# Shaping a minibinder against a clostridial RelA/SpoT protein

Our target is a RelA/SpoT domain-containing protein from Clostridium, possibly a single domain of it: MDINKLVRSLDSVSYETKLGKNLKNTLRKFDRNELMEELKDYRLFLKKRKDILIDYTYRIKSIQSINLKYDRYYPSKEINACFNDILGIRMIVDNYDINIKNDKIRHVDMSKGKKNDDGYRGYHIYYKKSNYHYPIEVQFFTERDYIFNMWLHKYVYKYKDNSIGIKLRELYDKNIIMTEEDFKEEFNKCIIY

We start from this 63-residue minibinder: VKPRPGETEAEYLPRLLRRLEVELKVLLVTNGLDAENGEFDDVVRGQAAAYRRAIAEVKRAMA

Every structure and outcome here is predicted, and none comes from a binding experiment.

The site centres on target strands carrying Tyr58, Arg59, Arg90 and Ile92, flanked by helices and loops. The binder's first helix lies across these strands and reaches target Glu143, Tyr146 and Met150. A loop leads to its second helix, which meets target Lys50, Ile54 and Tyr58. We compare each mutant with the current lead, the best design so far.

## The helix across the strands

Our first mutant combines Val1→Tyr, Glu23→Asp and Tyr51→His. Binder Glu23 rests against target Ile92, while Val1 and Tyr51 only graze target Asp94 and Thr57, respectively. It scores below the starting design, which we keep. Asp23 hardly reaches Ile92, His51 has no lasting contact, and Tyr1 remains peripheral. The shorter acid may cost packing, but we cannot separate the changes.

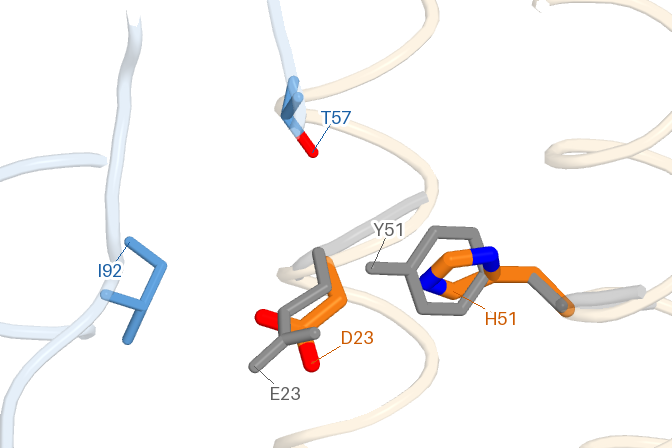
Glu23→Asp and Tyr51→His near target Thr57 and Ile92, with old side chains gray, new ones orange and target residues blue. These views use one predicted model apiece and draw its polar contacts as dashes; only those that persist from model to model count as bonds in the text.

Next, Thr30→Phe replaces a residue that touches target Arg59 and Arg90 and hydrogen-bonds to the latter. The calculation favors it, and it becomes the current lead. The ring spreads over target Tyr58, Arg59, Gly88, Ile89 and Arg90. Glycine leaves room for a bulky neighbour, and filling that space probably outweighs the lost hydrogen bond.

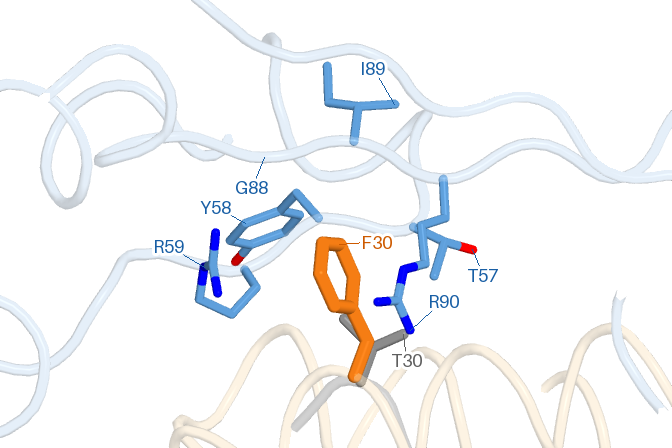
Thr30→Phe beside target Tyr58, Arg59, Gly88, Ile89 and Arg90.

Now take Arg18→Leu, Glu23→Arg, Leu27→Ala and Glu36→Gln. In that order, the old residues form a salt bridge with target Glu143, touch Ile92, touch Thr57, and hydrogen-bond to the backbone of Ile63 and Gln64. This mutant scores far below the current lead. It cannot be placed reliably on the target, so lost charge pairing and packing are only possible explanations.

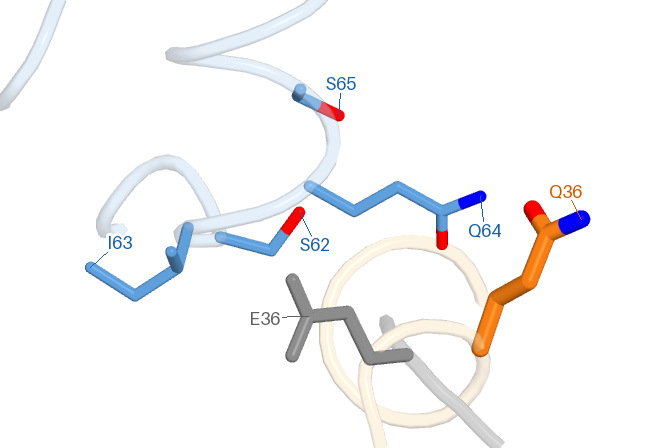
Glu36→Gln, overlaid on the earlier design's pose, near target Ser62, Ile63, Gln64 and Ser65.

Consider Lys25→Arg, Phe30→Leu, Asn31→Val and Asp34→Ser. Binder Lys25 touches target Met150, Phe30 covers the strands, Asn31 bonds to the backbone of target Tyr58, and Asp34 engages target Arg59, Ser62 and Ser65. The calculation strongly disfavors the combination. No dependable pose emerges, perhaps because the ring and several polar links are disturbed together.

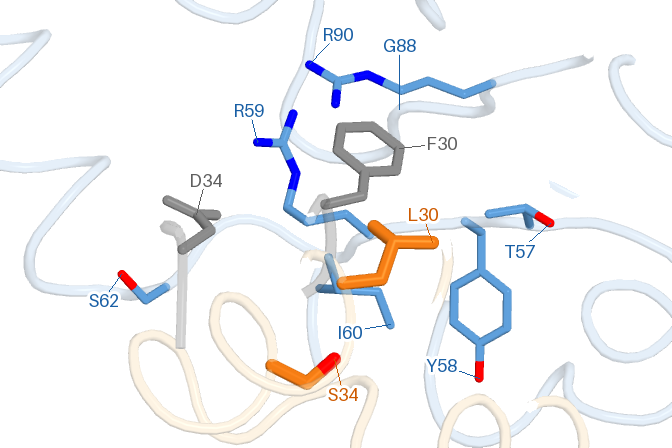
Phe30→Leu and Asp34→Ser, overlaid on the earlier pose, near target Arg59, Ser62, Gly88 and Arg90.

What about Leu27→Gln alone, where leucine leans on target Thr57? It scores far below the current lead. Glutamine still touches Thr57, and binder Val44 gains contact with target Tyr58, so the contacts do not explain the drop. Partly burying a polar amide may be costly.

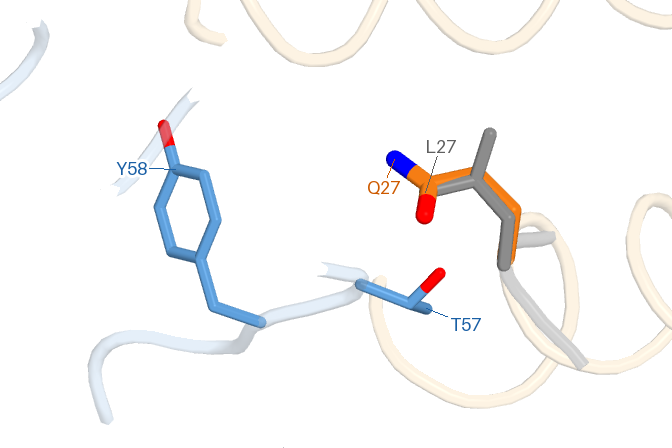
Leu27→Gln beside target Thr57 and Tyr58.

## Between the strands and target Tyr146

We turn to Lys25→Met, Val26→Met, Leu33→Pro and Phe40→Tyr. Binder Lys25 meets target Met150, Val26 meets target Arg90, Ile92 and Tyr146, and Leu33 meets target His153; Phe40 has no stable partner. This mutant scores above the current lead, and we carry all four changes forward.

Met26 keeps valine's partners and adds target Thr57 and Met91, while Met25 stays on Met150. Pro33 just brushes target Ser65, and Tyr40 remains unengaged. Binder Asn31 and Asp34 gain contacts with target Arg59 and Ser62, respectively, while Glu23 leaves Ile92. A flexible methionine plausibly fills the space at 26 better, though the credit belongs to the set.

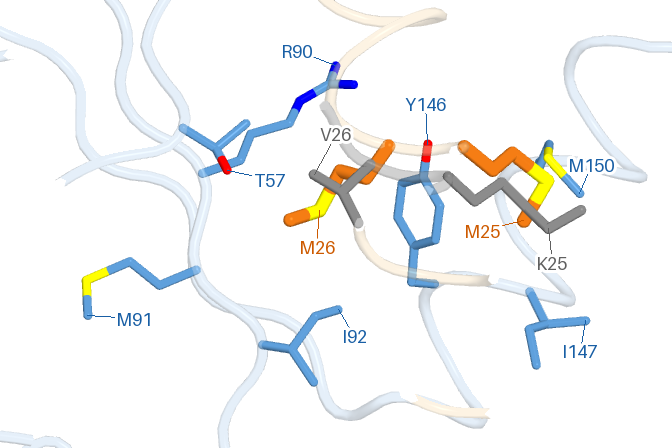
Val26→Met and Lys25→Met among target Thr57, Arg90, Met91, Ile92, Tyr146 and Met150.

Val29→Ala trims a side chain that only skims target Arg90 and Tyr146. It scores about level with the current lead, so valine stays. Alanine still skims Tyr146, suggesting that valine's extra carbons contribute little.

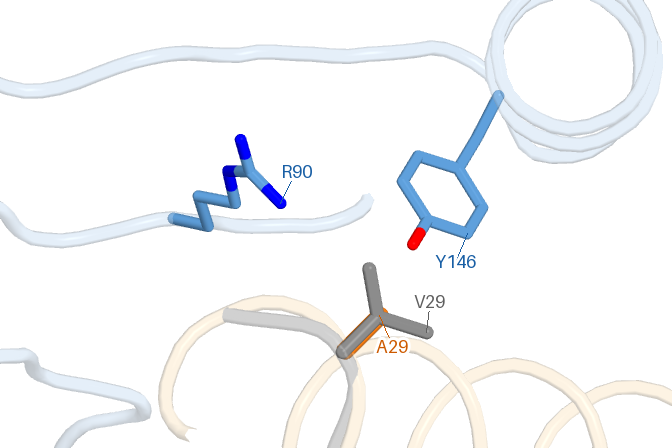
Val29→Ala near target Arg90 and Tyr146.

Then come Arg18→His, Val22→Asn, Met26→Phe and Asn31→Val. Binder Arg18 pairs with target Glu143, Val22 touches target Glu143, Tyr146 and Ile147, Met26 lies over the strands, and Asn31 holds the backbone of target Tyr58. The mutant is heavily disfavored by the calculation. Its placement is uncertain; a rigid ring at 26 might fit poorly, but any of the changes could contribute.

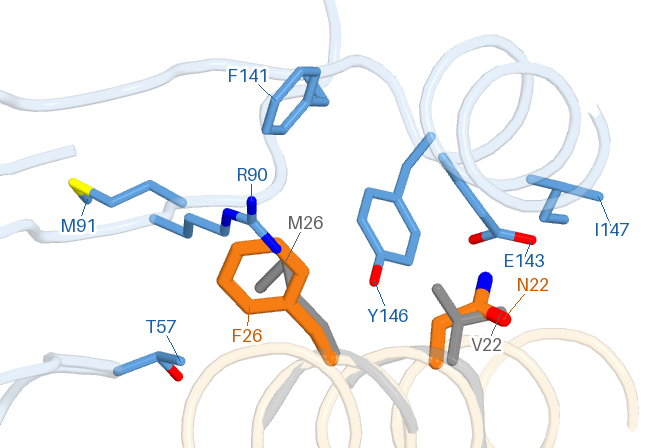
Met26→Phe and Val22→Asn, overlaid on the earlier pose, near target Arg90, Met91, Glu143, Tyr146 and Ile147.

## The end of the first helix

Asn31→Lys alters a residue that hydrogen-bonds to the backbone of target Tyr58 and lies against Arg59. The result scores far below the current lead. Lysine scarcely touches Tyr58, and binder Asp34 loses its hydrogen bonds to target Ser62. The short amide probably helps position the following loop, and a positive charge may also be unwelcome near Arg59.

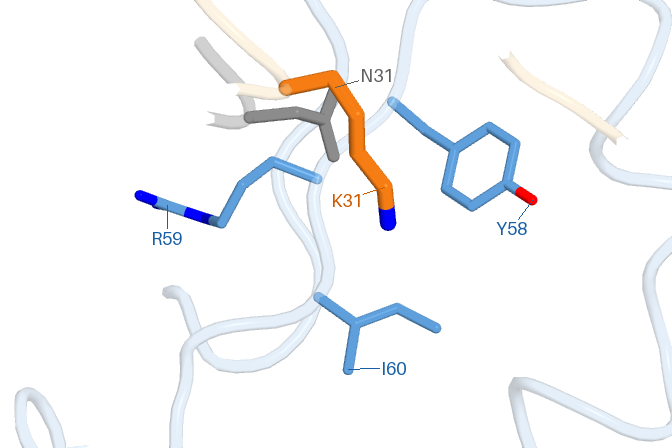
Asn31→Lys beside target Tyr58, Arg59 and Ile60.

Now we have Val29→Glu, Tyr40→Leu and Asp42→Glu. Binder Val29 lightly touches target Arg90 and Tyr146, and the other two make no persistent contact. The calculation favors this mutant, which becomes the current lead with all three changes. Glu29 forms a salt bridge with Arg90 and a hydrogen bond to Tyr146, while target Ile147 trades binder Val22 for Met25. Since positions 40 and 42 remain unengaged, glutamate's reach and charge at 29 offer the likeliest explanation, although that change is not tested alone.

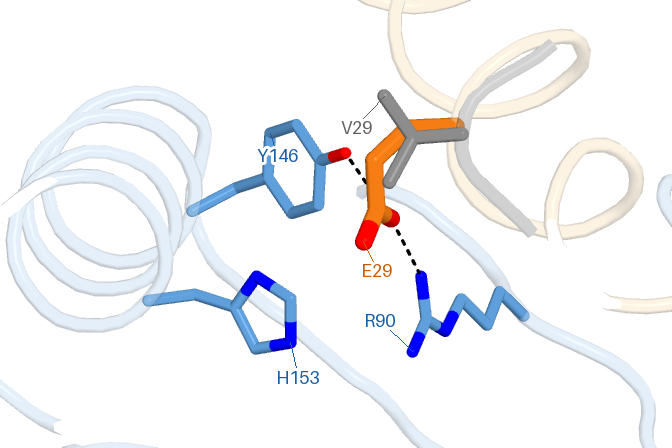
Val29→Glu with target Arg90, Tyr146 and His153.

## The loop and the second helix

Take Asn31→Thr, Val43→Phe and Tyr51→Glu. Binder Asn31 bonds to the target backbone, Val43 nestles among target Lys50, Ile54 and Tyr58, and Tyr51 grazes target Thr57. This combination scores far below the current lead. Thr31 loses the hydrogen bond and Phe43 retains only Lys50. A new salt bridge from binder Asp41 to Lys50 apparently cannot compensate.

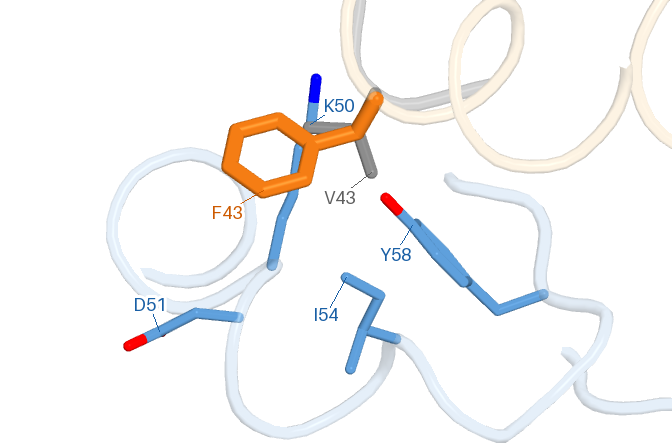
Val43→Phe near target Lys50, Asp51, Ile54 and Tyr58.

Another mutant carries Arg18→Tyr, Arg19→Lys, Asp34→Val and Val43→Ala. Both arginines pair with target Glu143, and Arg19 also with target Asp94. Asp34 pairs with target Arg59 and bonds to Ser62 and Ser65, while Val43 occupies the patch around target Ile54. The calculation strongly disfavors it. Those salt bridges and hydrogen bonds vanish, and Ala43 reaches only target Lys50, so the damage is probably spread across the interface.

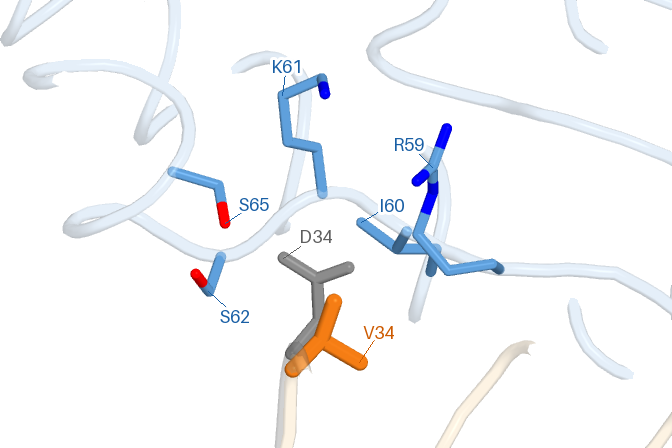
Asp34→Val beside target Arg59, Lys61, Ser62 and Ser65.

With Arg19→Met, Asp34→His, Gln47→Asp and Tyr51→Arg, we revisit the charged contacts at 19 and 34. Binder Gln47 bonds to the backbone of target Ile54 and Tyr56, and Tyr51 skims target Thr57. This mutant scores far below the current lead. Met19 keeps only target Ile92, His34 and Asp47 make glancing contacts, and binder Val43 slips off Ile54 and Tyr58. Arg51 picks up the Tyr56 backbone, seemingly too little to replace the lost polar links.

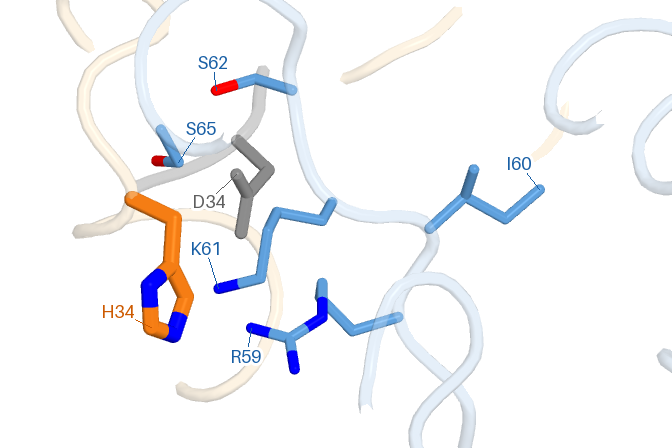
Asp34→His near target Arg59, Lys61, Ser62 and Ser65.

## The nonpolar face of the first helix

Consider Arg19→Phe, Val22→Asp and Phe30→Gln. Binder Arg19 pairs with the target's acids, Val22 touches target Ile92, and Phe30 covers the area around target Gly88. The set is sharply disfavored by the calculation. Without a trustworthy pose, we can only suspect that it puts polar and nonpolar groups in unsuitable surroundings.

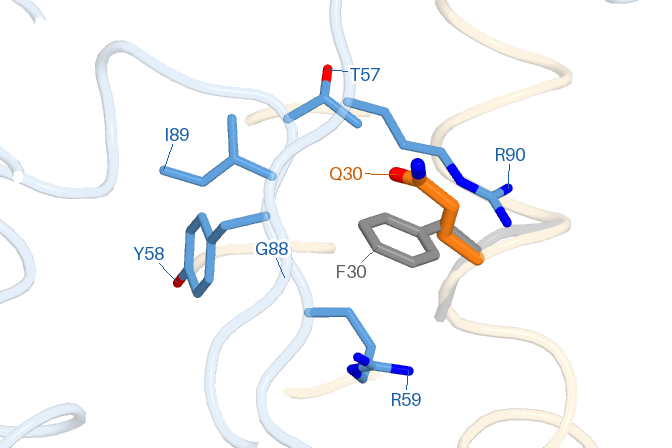
Phe30→Gln, overlaid on the earlier pose, near target Tyr58, Arg59, Gly88 and Arg90.

Met26→His, Leu27→Ala and Tyr51→Gln all alter neighbours of target Thr57, with Met26 also reaching target Arg90, Met91, Ile92 and Tyr146. The mutant scores far below the current lead. Its position on the target is unresolved, though losing nonpolar bulk at 26 and 27 is a plausible cause.

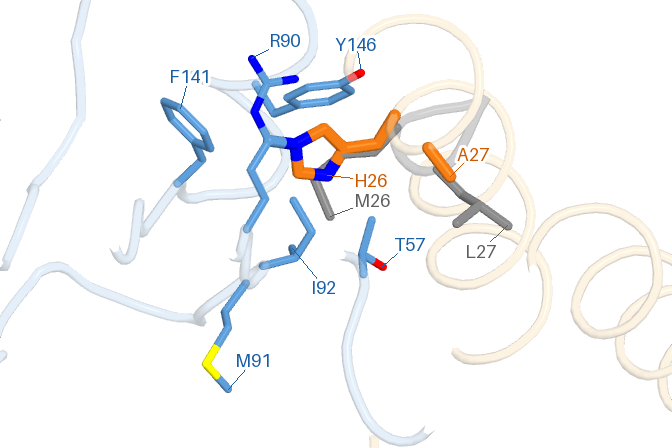
Met26→His and Leu27→Ala, overlaid on the earlier pose, near target Thr57, Arg90, Met91, Ile92 and Tyr146.

## The whole interface

The best design overall carries Lys25→Met, Val26→Met, Val29→Glu, Thr30→Phe, Leu33→Pro, Phe40→Leu and Asp42→Glu. It scores far above the start, with a confidently predicted interface.

Here is its sequence: VKPRPGETEAEYLPRLLRRLEVELMMLLEFNGPDAENGELDEVVRGQAAAYRRAIAEVKRAMA

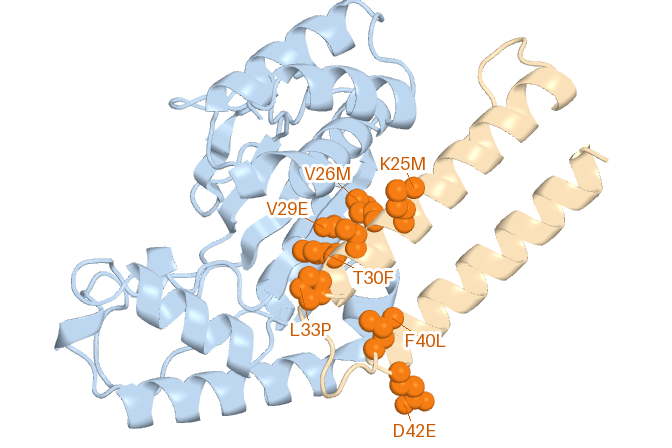
The final complex, with the target pale blue, the binder pale orange and side chains that differ from the start as orange spheres.

So what does this target want? The predictions favor a nonpolar centre on the binder: an aromatic ring at 30, leucine at 27 and, on evidence from combined changes, methionines at 25 and 26 and compact valines at 22 and 43.

Around that centre, they favor matched polar groups. Binder Arg18 and Arg19 face the target's acidic patch at Glu143 and Asp94, while binder Glu29 and Asp34 meet target Arg90 and Arg59. Amides at 31 and 47 hydrogen-bond to the target backbone.

The clearest things to avoid are glutamine at 27 and lysine at 31, each strongly disfavored alone. Less directly, the predictions argue against rings at 26, giving up the ring at 30, and removing the charges at 18, 19 and 34.